# Side-chain swaps in a nanobody against a DUF2703 protein

The target is a bacterial DUF2703 domain-containing protein.

Target sequence: MADSKKIIIEFLHTDLSRCIRCQMSEVSLEASLKHLDQAIQELGLNVTVKKIPIVTKEAAKKRGFTTSPTIKINGRDIEEIIHGSPRHTKSYCGSCSAVCQEDTECRTFFYDGKTYGYIPRKMIVEAIKKLYPQTKKSSD

Starting nanobody, numbered sequentially along the chain: EVQLVESGGGLVQAGGSLRLFCAASGFTVSDYNMAWLRQAPGKRREWVALIESDGSIFYADSVKDRFTISRDNAKNTVSLQMNSLKPEDTAIYFCARMIPGSNFLWGQGTQVTVSS

In silico complex, binder last:
């Protein structure tokens, strides 16, 4: 049976030294876990974060990685968790092509009526709360 | 039309302080998530501090408790107070507006040099 207290977060990204969208998504991920830190500790949740750089076409193909960045929680895409299906919405962005890897397109994220060029912190927090409702705070 | 201008950089001895300013024109800073990034020679650009439109504030571990980001909505500026500076803080510092659907808007940067 799956461990109901285990949270595995996979952050798939291109070269962080060249991809600001990936850097900001990394910031969002770290901030979301800090925001939830007390609830995670009180509930005994075991969080594992795997930051997975995708730097070759072979690695991208193996993981089905077509848009950057991507966050999966317990194997489920964050947009699947929030919206009920993985959307992988793409942006046309002339400046983005210089920082994203060759065959990987720049991904956008729809959240709270807005489109983001990175994964917003509140989207990650909401996704975790949907999977683990005991992490909700009374003041939320 | 839309512009960010960083200022306040300079040469400072280790243990000293500097305050950086980011003046915005063409938009209201409180409507956006605003960040400070930095880039040292030969290194990747890295996040330093973030202030979200709702006022939430976050820092990179390397600067936590030493740097303070703030926003002055009346002057339409974002600031970075940098205390207890270390030679490792030497970098060009950039103010950035996070923009949905594109990368970032940022300015020319301001050089901070911390001598030992």
């Amino acid at each position: 049976m799956a461990d109901s207290k285990k949270i595995i977060i996979e952050f798939l990204h291109t070269d962080l030294s060249r991809c600001i969208r990936c850097q900001m998504s990394e910031v969002s991920l770290e901030a979301s876990l800090k925001h939830l830190d007390q609830a995670i500790q009180e509930l005994g949740l075991n969080v594992t974060v795997k930051k997975i750089p995708i730097v070759t076409k072979e690695a991208a193909k193996k993981r089905g990685f077509t848009t950057s960045p991507t966050i999966k929680i317990n194997g489920r895409d964050i947009e699947e968790i929030i919206h009920g299906s993985p959307r992988h919405t793409k942006s046309y962005c002339g400046s983005c092509s210089a920082v994203c890897q060759e065959d990987t397109e720049c991904r956008t994220f729809f959240y709270d009526g807005k489109t983001y060029g990175y994964i917003p912190r509140k989207m990650i927090v909401e996704a975790i709360k949907k999977l683990y409702p005991q992490t909700k705070k009374s003041s939320d | 039309e839309v512009q960010l201008v960083e200022s306040g950089g300079g040469l400072v001895q280790a243990g000293g302080s500097l305050r950086l300013f980011c003046a915005a024109s063409g938009f209201t800073v409180s409507d956006y998530n605003m960040a400070w990034l930095r880039q040292a020679p030969g290194k990747r650009r890295e996040w330093v501090a973030l202030i979200e439109s709702d006022g939430s504030i976050f820092y990179a571990d390397s600067v936590k408790d030493r740097f303070t980001i703030s926003r002055d909505n009346a002057k339409n500026t974002v600031s970075l107070q940098m205390n207890s500076l270390k030679p490792e803080d030497t970098a060009i510092y950039f103010c950035a507006r996070m923009i949905p659907g594109s990368n970032f808007l940022w300015g020319q940067g301001t050089q901070v040099t911390v001598s030992s």

All structures and outcomes here are computed predictions, not measurements.

## Step 1: F58D

The swap F58D removes a CDR2 ring that rests against the target's A31 and R121. Predicted binding is weaker, and the nanobody can no longer be placed reliably. Aspartate might seem a natural partner for arginine, but it probably cannot replace the ring's broad nonpolar face.

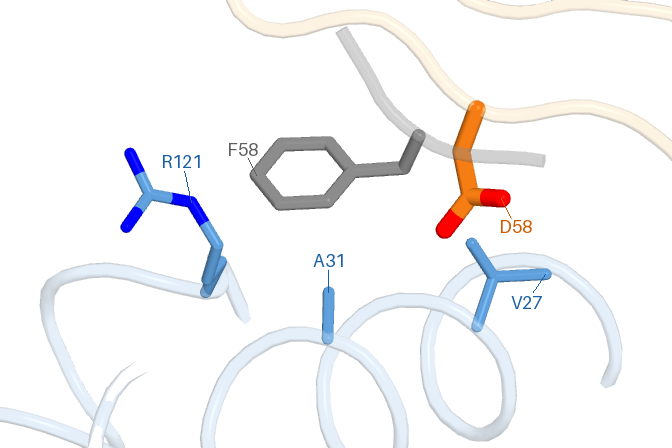
F58D near the target's V27, A31 and R121, with the old side chain gray, the new one orange and target residues blue. Only one of the repeated predictions is pictured each time, with dashes for its possible hydrogen bonds; only those that persist from model to model count as bonds in the text.

## Step 2: F104Y

In CDR3, F104Y adds a hydroxyl to a ring lying against the target's I20 and M24. The variant scores below the starting design, and its position on the target is uncertain. The hydroxyl may be hard to accommodate in this loop, though there are no dependable contacts to show it.

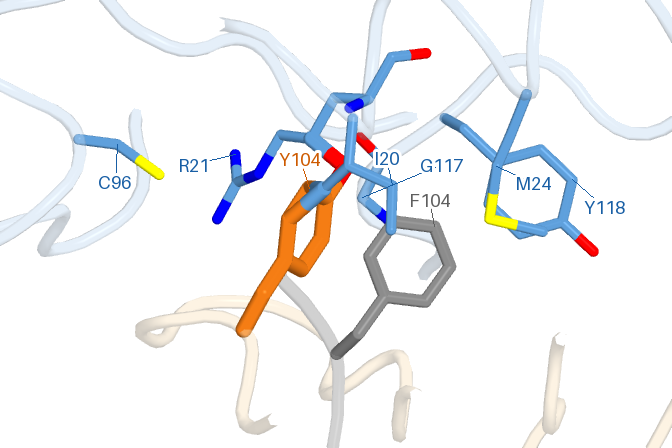
F104Y with the target's I20, R21, M24, C96, G117 and Y118.

## Step 3: I99G

I99G removes a CDR3 side chain that only grazes the target's G117. The modelled interaction gets much stronger, and this becomes the best design so far.

G99 itself just brushes the target's Y116. Elsewhere, the nanobody's W47 gains a backbone hydrogen bond to target Q23, its R44 meets the like-charged target R18, and its P100 loses contact with target T115. Glycine allows backbone shapes that isoleucine disfavors, so the gain plausibly comes from letting the loop settle differently.

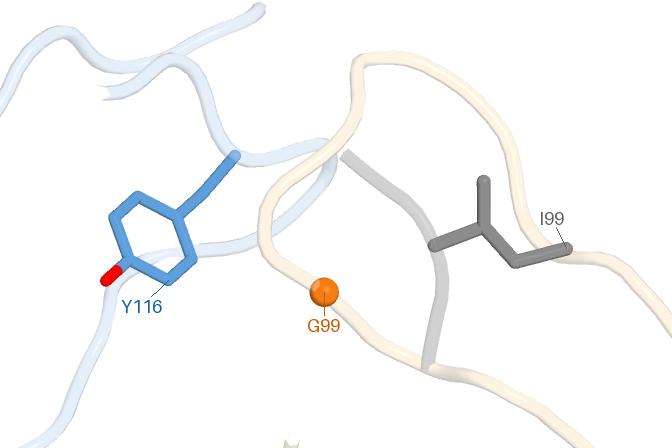
I99G beside the target's Y116.

## Step 4: F104Y with G99 present

F104Y is now made in the G99 design, where F104 touches the target's I20, R21, G117 and Y118. The modelled interface improves, and Y104 is carried forward with G99.

The nanobody shifts, and the tyrosine lies against target I20, R21 and M24. Framework R44 leaves target R18 to touch L16 and form a salt bridge with E26, although it also nears the positive K51. The nanobody's W47 loses its bond to target Q23. The same swap was unfavorable in step 2, so its value depends on position 99, perhaps because glycine lets the loop accommodate it.

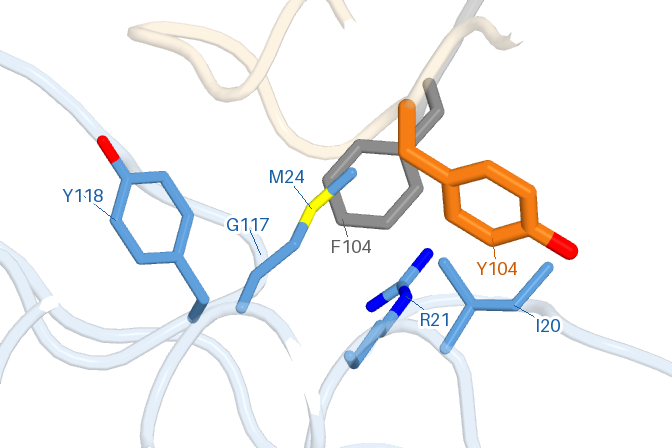
F104Y in the G99 design, with the target's I20, R21, M24, G117 and Y118.

## Step 5: L50N

L50N puts a polar amide in place of a CDR2 leucine that sits against the target's V27. Predicted binding is much weaker. N50 hardly reaches the valine, and the nanobody's W47 loses its hydrogen bond to target E30 and its contact with K34. A new salt bridge from nanobody D54 to target R121 does not compensate. The valine probably needs a hydrophobic partner.

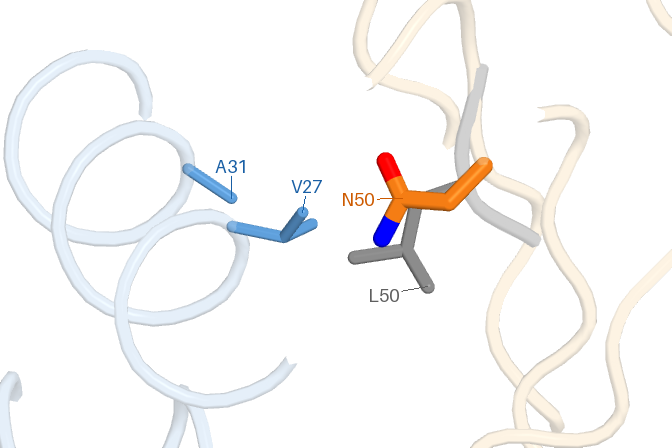
L50N facing the target's V27 and A31.

## Step 6: P100S

The CDR3 proline replaced in P100S nestles against the target's K114 and Y116. This variant scores far below the best design so far. Serine only skims target T115 and Y116, and the bond from nanobody W47 to target E30 disappears. Proline likely supplies both a nonpolar surface and a restraint on the loop.

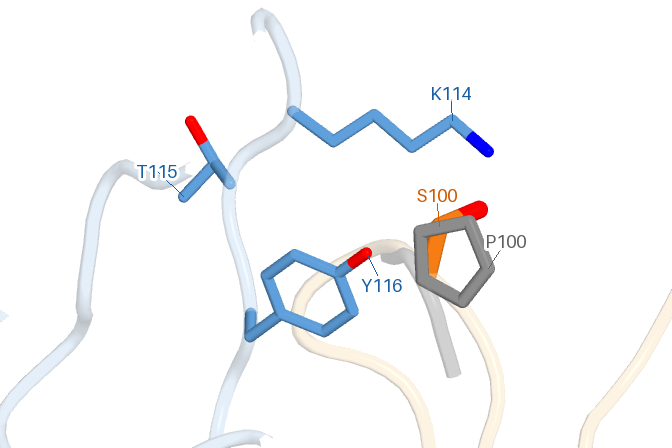
P100S alongside the target's K114, T115 and Y116.

## Step 7: G101Q

G101Q adds a side chain to a CDR3 residue whose backbone hydrogen-bonds to the backbone of the target's T115 and G117. The modelled interaction gets weaker. Q101 keeps the bond to T115 but loses the one to G117, suggesting that glycine's small size or flexibility lets the chains pair closely.

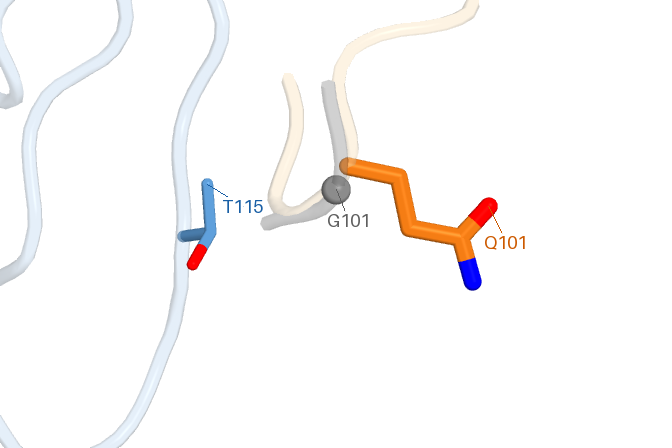
G101Q next to the target's T115.

## Step 8: E52D

E52D shortens a CDR2 glutamate that lies along the target's R121 and forms a salt bridge with it. Predicted binding is essentially unchanged, so E52 stays. Aspartate keeps the bridge without the packing, and the nanobody's D54 now pairs with R121 too. Charge seems to matter more here than length.

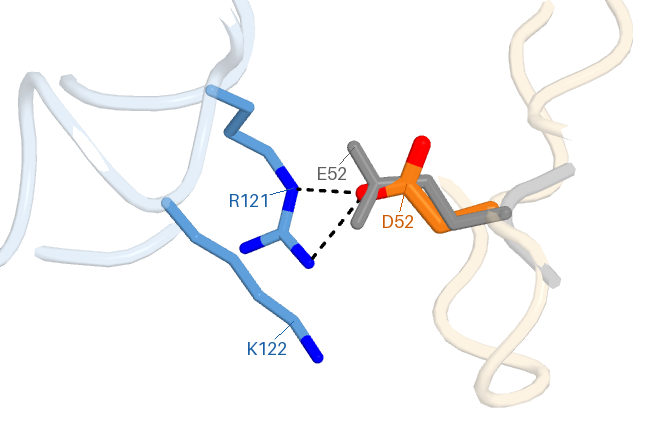
E52D with the target's R121 and K122.

## Step 9: N103D

N103D places a negative charge on a CDR3 residue in marginal contact with the target's R21. The variant scores about level with the best design so far and is not adopted. D103 makes no lasting contact with the target, so an opposite charge nearby does not guarantee a salt bridge.

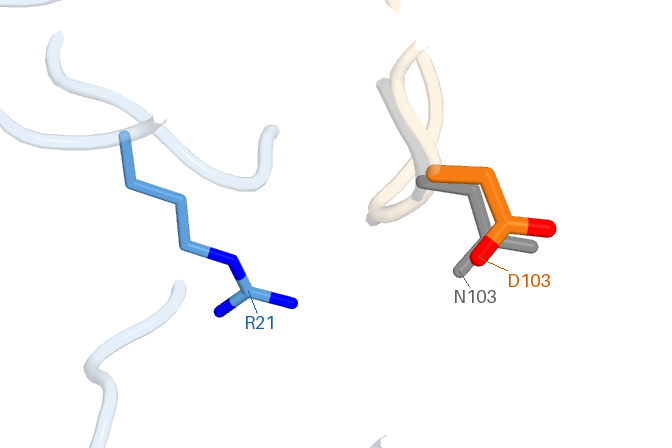
N103D near the target's R21.

## Step 10: E52R

E52R reverses the charge of the nanobody glutamate paired with the target's R121. The modelled interface deteriorates sharply, leaving no trustworthy arrangement of the complex. The likely cause is the loss of the salt bridge, together with repulsion from target R121 and K122.

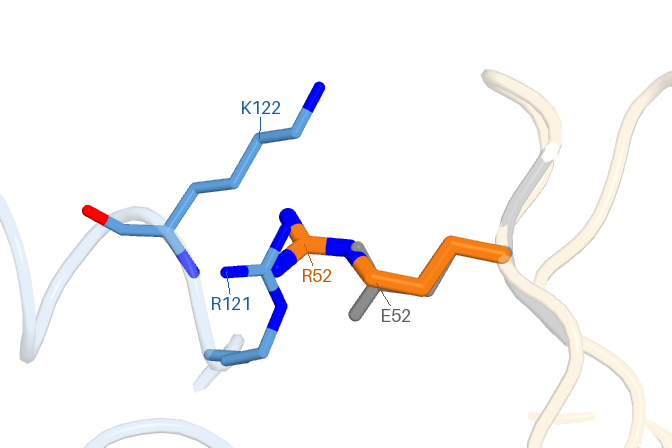
E52R laid onto the earlier design's pose, with the target's R121 and K122.

## Step 11: N33F

In CDR1, N33F substitutes a ring for an asparagine that hydrogen-bonds to the target's Y118. Predicted binding is far weaker. F33 makes only glancing contact with the tyrosine, and the nanobody's S102 loses its backbone hydrogen bond to target R21. The ring cannot replace the asparagine's bond, and its bulk may disturb CDR3.

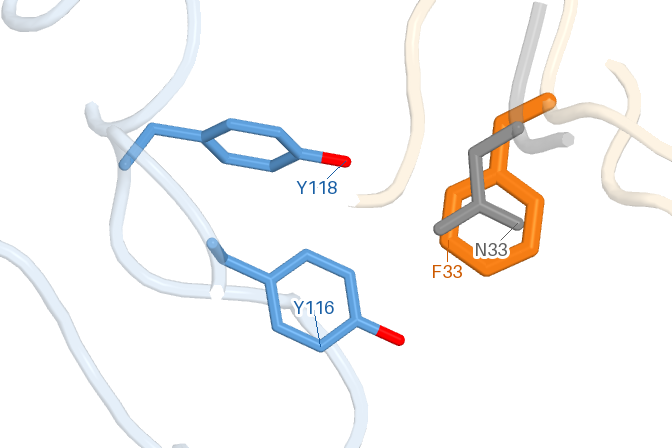
N33F beside the target's Y116 and Y118.

## Step 12: D54F

D54F exchanges a CDR2 aspartate, salt-bridged to the target's K122, for an aromatic residue. The modelled interaction gets much weaker. F54 scarcely meets the lysine and apparently offers little to replace the charge pair.

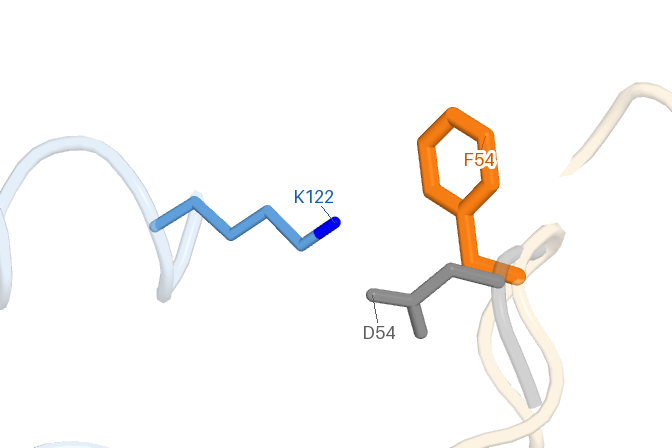
D54F opposite the target's K122.

## Step 13: N33M

N33M puts a flexible nonpolar chain in place of the nanobody asparagine bonded to the target's Y118. It scores well below the best design so far. Methionine does lie against the tyrosine, but the hydrogen bond is gone. The nanobody's R44 also loses its bridge to target E26, and its W47 parts from target K34. Together with N33F, this suggests that nonpolar contact is no substitute for a compact hydrogen-bonding group here.

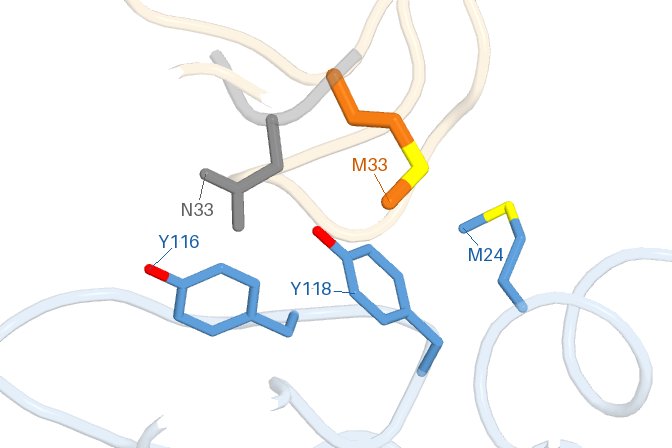
N33M with the target's M24, Y116 and Y118.

## Step 14: F58Y

F58Y adds a hydroxyl to the CDR2 ring, which now contacts the target's A31, H35 and R121. The modelled interface holds steady, and F58 is retained. Tyrosine preserves those contacts and adds hydrogen bonds to H35 and R121, which may merely offset the cost of taking polar groups out of water. Set beside F58D, this points to the ring as the useful feature.

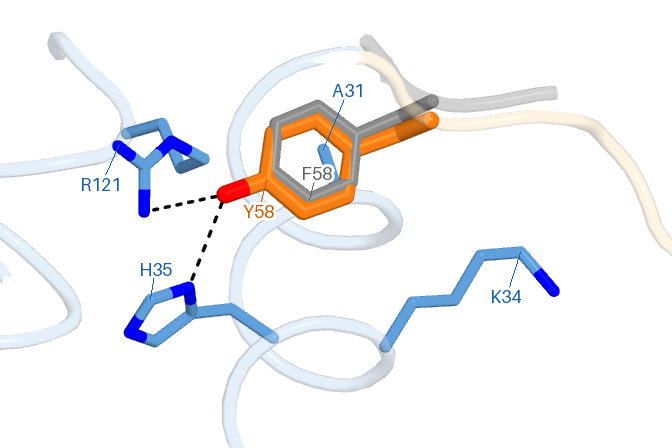
F58Y among the target's A31, K34, H35 and R121.

## Step 15: M98K

M98K introduces a charge where a CDR3 methionine fits against the target's M24, V27 and Y118. Predicted binding becomes far weaker, and the nanobody's placement is no longer dependable. Lysine is similar in length, but burying its charge in this hydrophobic patch is probably costly.

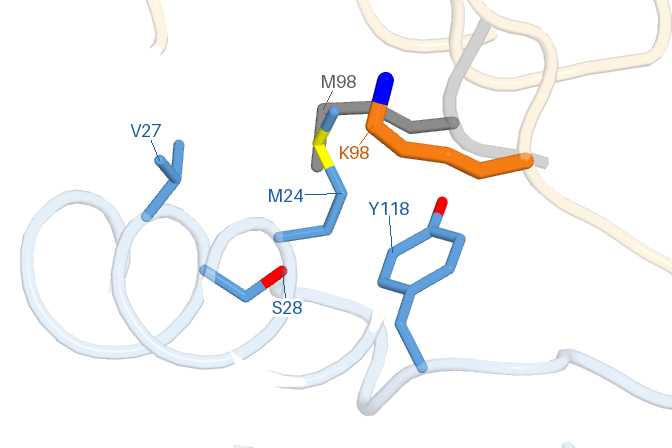
M98K with the target's M24, V27, S28 and Y118.

## Step 16: Y104R

Y104R replaces the CDR3 ring covering the target's I20, R21 and M24 with a positively charged chain. The modelled interface deteriorates badly. R104 keeps no consistent hold on the target, plausibly because it suits the nonpolar residues poorly and is repelled by R21.

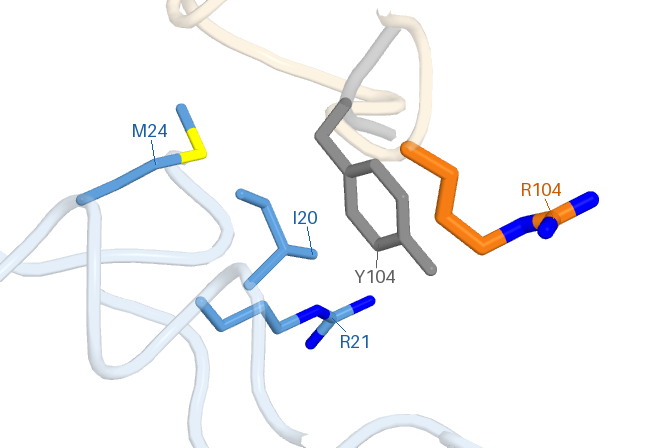
Y104R near the target's I20, R21 and M24.

## Step 17: P100T

P100T puts a branched side chain in place of the nanobody proline touching the target's K114 and Y116. The variant scores far below the best design so far. Threonine only grazes target T115, while nanobody R44 leaves target L16 and nanobody W47 loses its bond to target E30. As with serine, the effects extend beyond the loop, consistent with proline helping to set the whole pose.

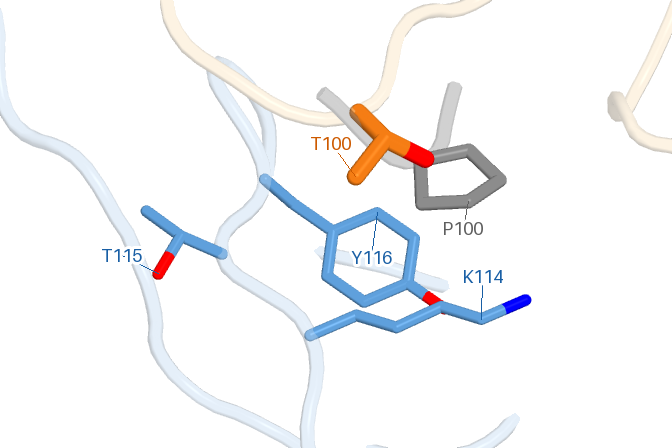
P100T alongside the target's K114, T115 and Y116.

## What this target wants from a binder

The best design overall is that of step 4, carrying I99G and F104Y. It scores far above the start, and its interface is predicted with confidence.

Final sequence: EVQLVESGGGLVQAGGSLRLFCAASGFTVSDYNMAWLRQAPGKRREWVALIESDGSIFYADSVKDRFTISRDNAKNTVSLQMNSLKPEDTAIYFCARMGPGSNYLWGQGTQVTVSS

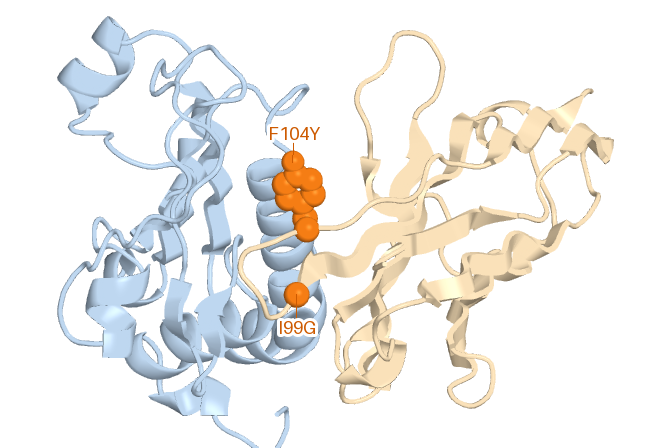
The whole final complex, with the target pale blue, the nanobody pale orange and the side chains that differ from the start as orange spheres.

The predictions favor hydrophobic cover for the target's helical surface: nanobody L50 against V27, M98 against M24, V27 and Y118, and phenylalanine or tyrosine at 58 against A31, H35 and R121. Position 104 needs a ring over target I20, R21 and M24, with tyrosine preferred only once G99 is present.

In CDR3, they favor G99, P100 and G101, which appear to fit the loop to the target's K114–G117 stretch. They also favor an acidic residue at 52 for target R121, aspartate at 54 for target K122, and asparagine at 33 for target Y118. The framework's R44, W47, D61 and W106 contact the target too, but are never swapped, so their importance is untested.

The changes to avoid, by these predictions, are small polar or charged residues at the hydrophobic contacts, a positive charge at 52, nonpolar replacements at 33 or 54, and loss of P100 or G101. The added hydrogen bonds at 58 and the added charge at 103 bring no predicted gain.